The target is a bacterial STAS/SEC14 domain-containing protein.

Target sequence: MTIHKLSFGEITILKPNLAEVIIGSHIEMDLQMVSEYHEFLLTHLDHPFNLLINKIHQYSYTFEAQQHLGTLPQINSMAVVAYNSVTENSTNSLIAIPRAMPWNIQLFKERKTALDWLESIAL

Starting nanobody, numbered sequentially along the chain: QVQLVESGGGLVQAGDSLRLSCAASGLTSSRYAMGWFRQAPGREREFVASIFVSNGYTYGTDSVKGRFAISRDNAKNTMYLQMNSLKPEDTAVYYCAARTIDSPPLDYQYWGQGTQVTVSS

Folding the sequences together gives this model.
Amino acid sequence: MTIHKLSFGEITILKPNLAEVIIGSHIEMDLQMVSEYHEFLLTHLDHPFNLLINKIHQYSYTFEAQQHLGTLPQINSMAVVAYNSVTENSTNSLIAIPRAMPWNIQLFKERKTALDWLESIAL
Amino acid sequence: QVQLVESGGGLVQAGDSLRLSCAASGLTSSRYAMGWFRQAPGREREFVASIFVSNGYTYGTDSVKGRFAISRDNAKNTMYLQMNSLKPEDTAVYYCAARTIDSPPLDYQYWGQGTQVTVSS
């Protein structure tokens, strides 16, 4: 289990095909940071891979970043842990953006249940 | 018209150090990532390390962690790869590459001609 510090937060490699993503407090993710994020994922994980998006902190996305976020076909499934209704609502808004490839994404209130769901998915 | 020219390759002994340089021209903004890739005979080209021009953040594979360091001199538009504790398995052609930040990741658009690094035992 290796923790990597990036410009926007931390990514922890939990397994060769599973990473946990924590975006920093008050970060506004822009296209630059999305580009860093995607390159990190493709170069540090086996493909395809799952993501645990652990929303411990409040953060936002620029419009351009929202359009590019999570567009990698190598992403299999995403579990998002949202600890309050504000985070849940903002995540639902992000999910609602029309995309060429729909996400296999689910919201959870607890990290353990999110992780259990991801581990139940065959890769 | 981004152009990239590598230099600094050569034949060295295991345990030696070597520094590669990549002179870049035609970068019209800071909205680029630059990187080093390598390709050993009979193997696919692999990512080694990258640096993001706007903020200087660097990313490298675990296989070279602690031995290789990427850096960039903004004033000279030159990227470097410092390679320490070289091993025979590091023998490869090393390529400098660049991409715009809005391109698909790992889809580098601009490539140098490559420089050979050979590490003898």

All structures and binding outcomes here are computational predictions, not experimental measurements.

## Mutant 1: position 57

The binder with alanine in place of Tyr57, in CDR2, is predicted to gain affinity. The tyrosine rests against target Leu6 and Ser7, whereas alanine only grazes target Glu36. That aromatic packing appears dispensable, although the contacts do not explain why removing it helps. This mutant becomes the incumbent, the design on which further substitutions are made.

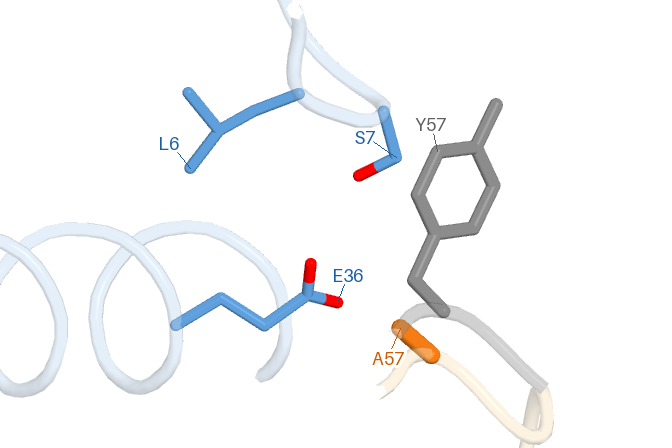
Alanine (orange) in place of Tyr57 (gray), with target Leu6, Ser7 and Glu36 (blue). These views use one predicted model apiece and draw its polar contacts as dashes; a bond that most other predictions lack is treated as absent in the text.

## Mutant 2: position 101

The modeled complex suggests that proline in place of Ile101, in CDR3, greatly loosens binding relative to the incumbent. Isoleucine contacts target Leu31 and Gln32, and its backbone hydrogen-bonds to target Ser35. Proline keeps only the Leu31 contact, and binder Arg31 loses its salt bridge to target Glu64. Proline lacks an amide hydrogen and restricts the backbone, either of which could disrupt the bond to Ser35. Ile101 is retained.

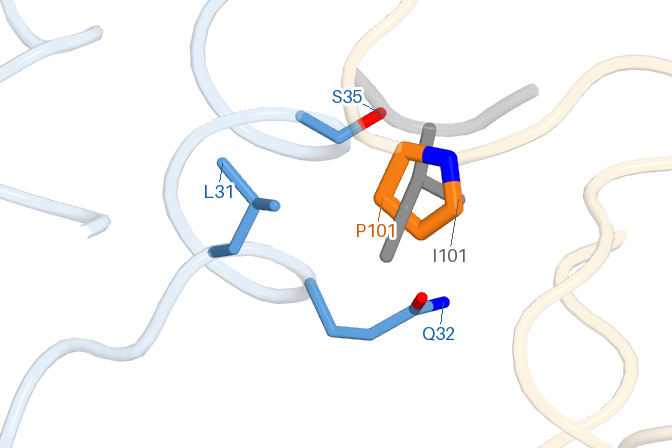
Proline in place of Ile101, with target Leu31, Gln32 and Ser35.

## Mutant 3: position 99

If lysine were put in place of Arg99 in CDR3, binding would probably be severely compromised. Both residues hydrogen-bond to target Ser35, but only arginine forms a salt bridge with target Glu39. Positive charge alone thus seems insufficient without the reach and shape of the guanidinium group. The incumbent stands.

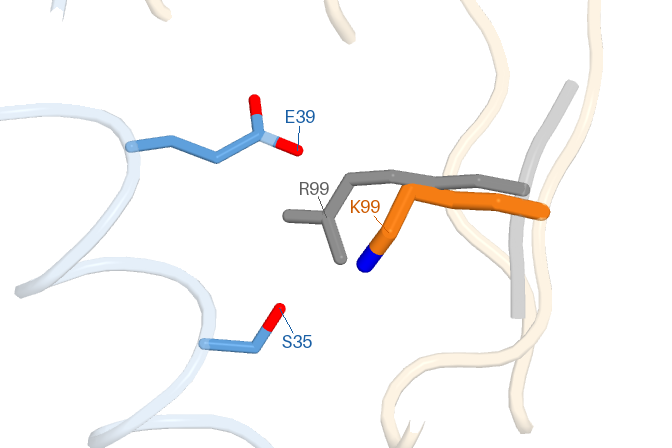
Lysine in place of Arg99, with target Ser35 and Glu39.

## Mutant 4: position 105

In the computed complex, the mutant with alanine in place of Pro105, in CDR3, binds more favorably than the incumbent. Proline lies against target His38, Glu39, Leu42 and Leu72, while alanine retains only His38 and Glu39. The reduced contact does not account for the gain, though releasing the proline constraint may let the loop settle more comfortably. Ala105 is carried forward.

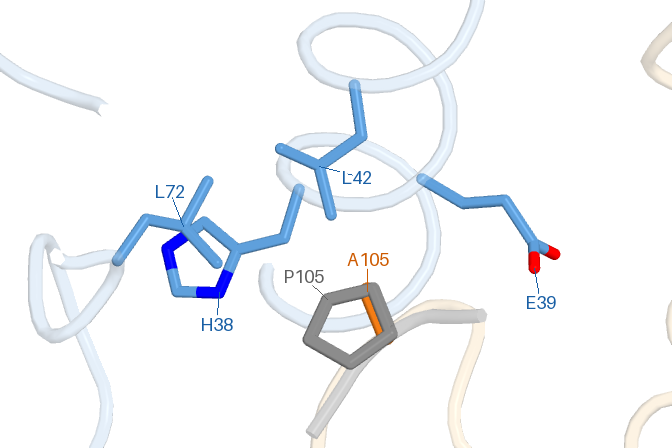
Alanine in place of Pro105, with target His38, Glu39, Leu42 and Leu72.

## Mutant 5: position 52

Asparagine in place of Phe52, in CDR2, is a probable impairment, and a large one. The phenyl ring covers Gln32, Ser35, Glu36 and Glu39 along a target helix. The mutant cannot be placed reliably on the target, so its contacts are unknown. A small polar amide presumably cannot replace the broad face of the ring, and Phe52 stays.

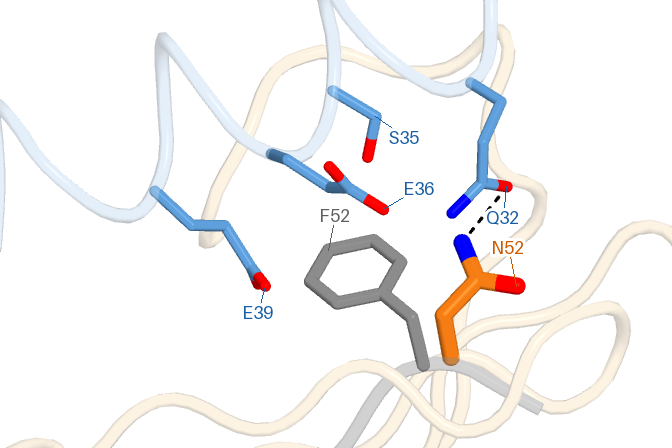
Asparagine in place of Phe52, with target Gln32, Ser35, Glu36 and Glu39.

## Mutant 6: position 54

With arginine in place of Ser54, in CDR2, predicted binding goes up. Serine hydrogen-bonds to target Gln32. Arginine lies along that residue and reaches target Asp30, in a loop, to form a salt bridge, while binder Asn55 acquires a hydrogen bond to Gln32. The long cationic side chain plausibly helps by engaging a carboxylate beyond the reach of serine. Arg54 joins Ala57 and Ala105 in the incumbent.

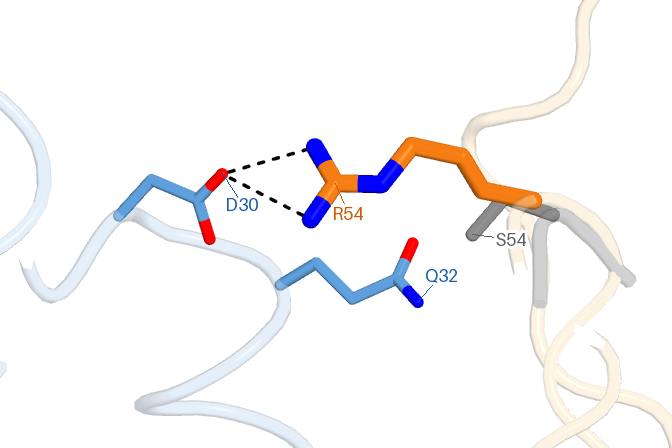
Arginine in place of Ser54, with target Asp30 and Gln32.

## Mutant 7: position 59

The binder with tryptophan in place of Tyr59, in CDR2, is predicted to lose affinity. Tyrosine contacts target Leu6, Glu36 and Phe40 and hydrogen-bonds to Glu36. Tryptophan extends this packing to target Glu39 and His44 but gives up the hydrogen bond. The bulky indole may fit poorly despite touching more of the target, and it is not adopted.

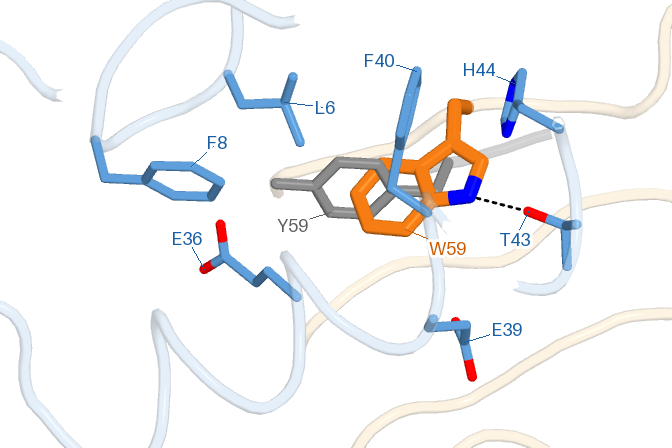
Tryptophan in place of Tyr59, with target residues including Leu6, Glu36, Glu39, Phe40 and His44.

## Mutant 8: position 102

The modeled complex suggests that serine in place of Asp102, in CDR3, leaves binding essentially unchanged. Either residue only brushes target Leu31 and His68, so the charge at this peripheral position seems to matter little. The incumbent keeps Asp102.

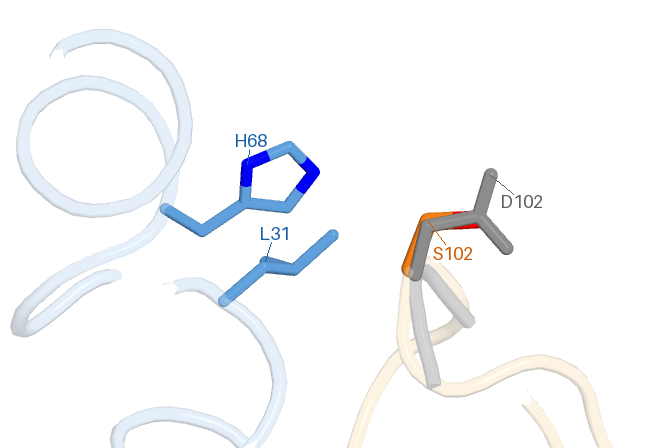
Serine in place of Asp102, with target Leu31 and His68.

## Mutant 9: position 52

If tyrosine were put in place of Phe52, binding would probably be weakened. The ring still covers target Gln32, Ser35 and Glu36, and it adds hydrogen bonds to target Glu39 and to both the side chain and backbone of Ser35. However, binder Ile101 loses its backbone bond to Ser35. The new hydroxyl may compete with that existing interaction while also being costly to strip of water. Phe52 remains.

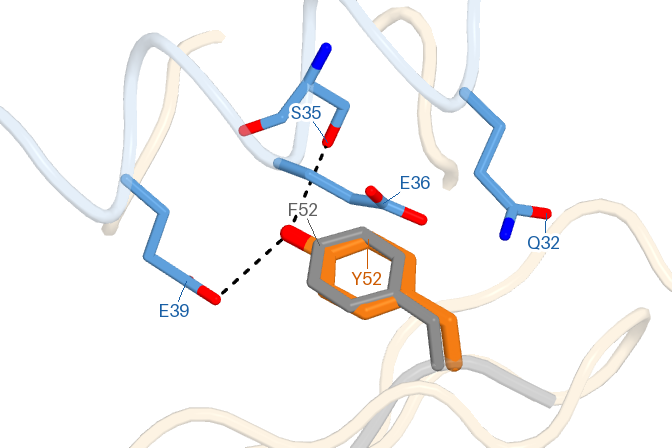
Tyrosine in place of Phe52, with target Gln32, Ser35, Glu36 and Glu39.

## Mutant 10: position 99

Lysine in place of Arg99, now alongside binder Arg54 and Ala105, gives a mutant computed to bind less favorably than the incumbent. Again the hydrogen bond to target Ser35 survives and the salt bridge to target Glu39 does not. Here binder Ile101 also loses its backbone bond to Ser35. A loss in both backgrounds supports a specific need for arginine, which is kept.

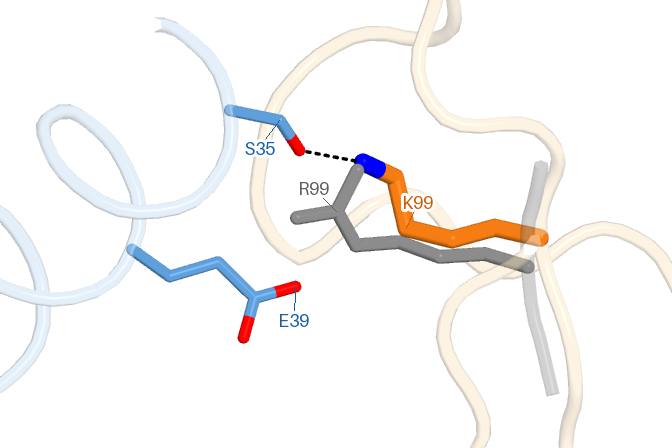
Lysine in place of Arg99, with target Ser35 and Glu39.

## Mutant 11: positions 54 and 55

Serine in place of both Arg54 and Asn55, in CDR2, is a probable impairment. Ser54 has no salt bridge to target Asp30 and scarcely meets target Gln32. Ser55 preserves the hydrogen bond to target Glu36 but not that to Gln32. The result agrees with mutant 6, although the cost cannot be divided between the substitutions. Neither is kept.

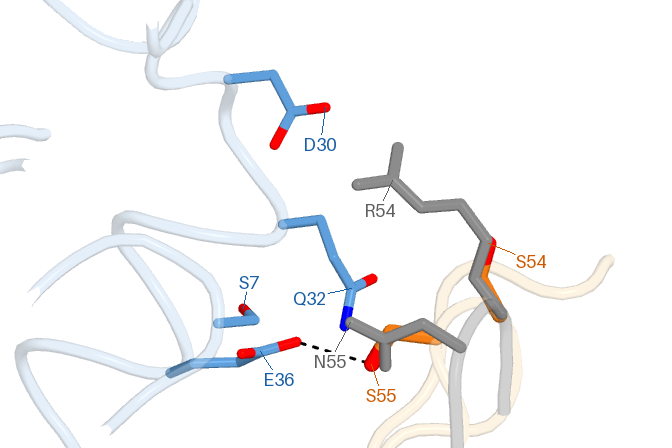
Serine in place of Arg54 and Asn55, with target Ser7, Asp30, Gln32 and Glu36.

## Mutant 12: positions 54 and 57

With lysine in place of Arg54 and threonine in place of Ala57, predicted binding goes down. Lysine stays against target Gln32 but does not pair with target Asp30. Threonine makes fuller contact with target Glu36 than alanine does, and binder Ile101 gains packing against target Ser35. The missing salt bridge is a plausible cause, but neither substitution is examined alone. The incumbent is unchanged.

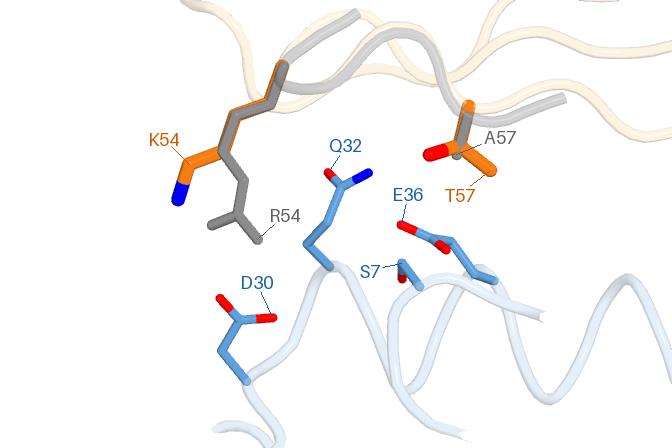
Lysine in place of Arg54 and threonine in place of Ala57, with target Ser7, Asp30, Gln32 and Glu36.

## Mutant 13: position 105

The binder with isoleucine in place of Ala105 is expected to keep about the same affinity. The pose shifts, and isoleucine meets target Pro73 instead of His38 and Glu39. Binder Leu106 exchanges target Thr43 for His38, binder Pro104 gains a backbone hydrogen bond to target Thr71, and binder Ile101 settles against target Ser35. These gains and losses appear to cancel, and Ala105 stays.

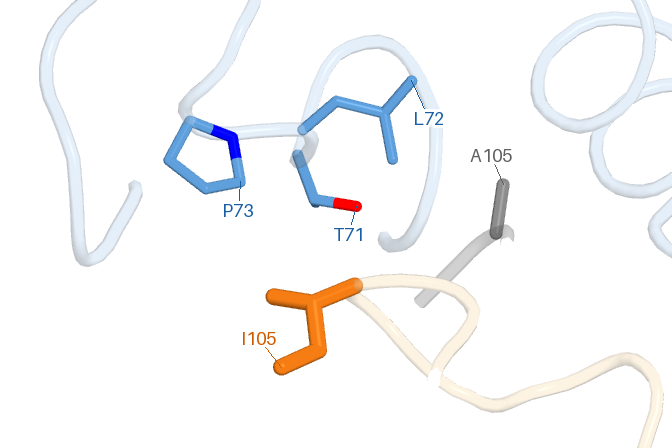
Isoleucine in place of Ala105, with the old binder overlaid on the new pose beside target Thr71, Leu72 and Pro73.

## Mutant 14: position 105

The modeled complex suggests that lysine in place of Ala105 loosens binding. Like isoleucine, lysine leaves target His38 and Glu39 for Pro73, and binder Leu106 trades target Thr43 for His38. This time neither the bond to target Thr71 nor the added packing on target Ser35 appears, which may leave the rearrangement uncompensated. Ala105 is again retained.

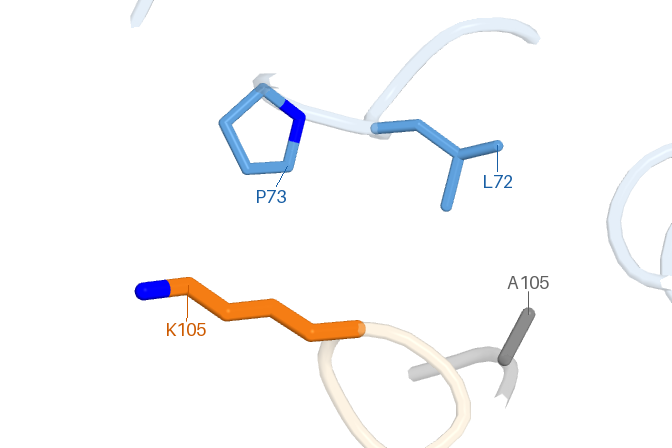
Lysine in place of Ala105, with the old binder overlaid on the new pose beside target Leu72 and Pro73.

## Mutant 15: positions 59 and 102

If isoleucine were put in place of Tyr59 and serine in place of Asp102, binding would probably be improved. Isoleucine gives up target Leu6 and the hydrogen bond to target Glu36, and sits against Glu36, Glu39, Phe40 and Thr43 of the target helix. Ser102 remains marginal to target Leu31 and His68, and binder Leu106 loses contact with Thr43.

Because Ser102 alone is neutral in the same background (mutant 8), Ile59 probably supplies the gain. A compact, branched side chain may fit this surface better than either aromatic ring, and the tyrosine hydrogen bond appears inessential. Both substitutions are kept.

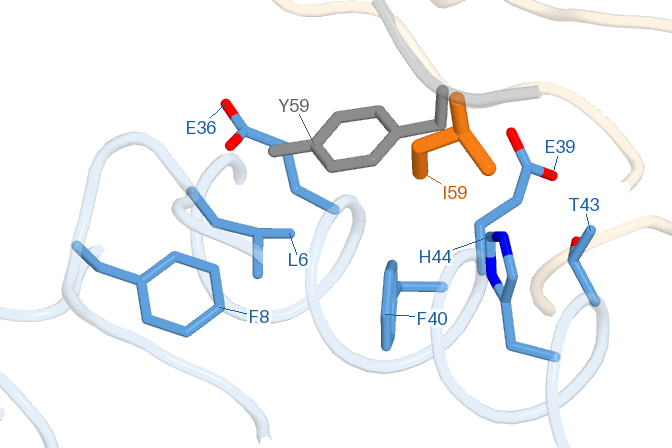
Isoleucine in place of Tyr59, with target residues including Leu6, Glu36, Glu39, Phe40 and Thr43.

## Final design and target preferences

Mutant 15 is the best design overall, carrying Arg54, Ala57, Ile59, Ser102 and Ala105. It is predicted to bind far better than the starting nanobody, and its interface is modeled with confidence.

Final sequence: QVQLVESGGGLVQAGDSLRLSCAASGLTSSRYAMGWFRQAPGREREFVASIFVRNGATIGTDSVKGRFAISRDNAKNTMYLQMNSLKPEDTAVYYCAARTISSPALDYQYWGQGTQVTVSS

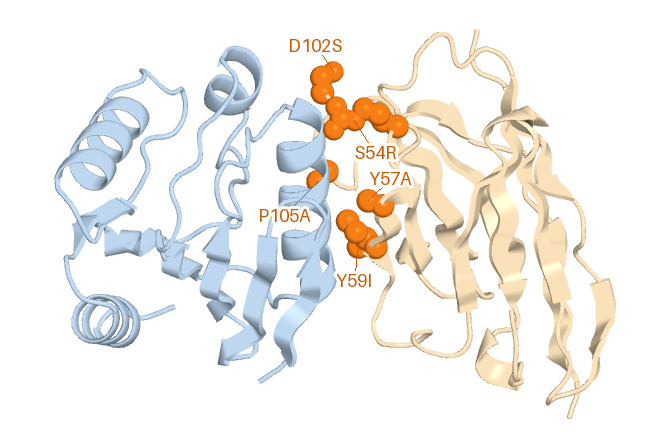
The final complex, with the target in pale blue, the binder in pale orange and side chains that differ from the start as orange spheres.

The predictions favor a binder that covers the target's helical surface from Leu31 to His44 with nonpolar side chains and pairs nearby carboxylates with arginine. Binder Phe52 supplies an unsubstituted aromatic ring, Ile59 compact aliphatic packing, and Ile101 both packing and a backbone bond to target Ser35. Binder Arg99 and Arg54 pair with target Glu39 and Asp30, respectively. Alanine suits binder positions 57 and 105, with isoleucine tolerated at 105, while position 102 accepts aspartate or serine. Binder Arg31, Phe47, Ser50, Asn55, Gly60, Leu106 and Tyr108 also make contacts, but none is varied alone.

The predictions disfavor lysine at binder positions 99 and 105, proline at 101, asparagine or tyrosine at 52, and tryptophan at 59. Added contacts do not reliably improve predicted binding, and every favored mutant preserves the bonds from binder Arg99 and Ile101 to the target helix.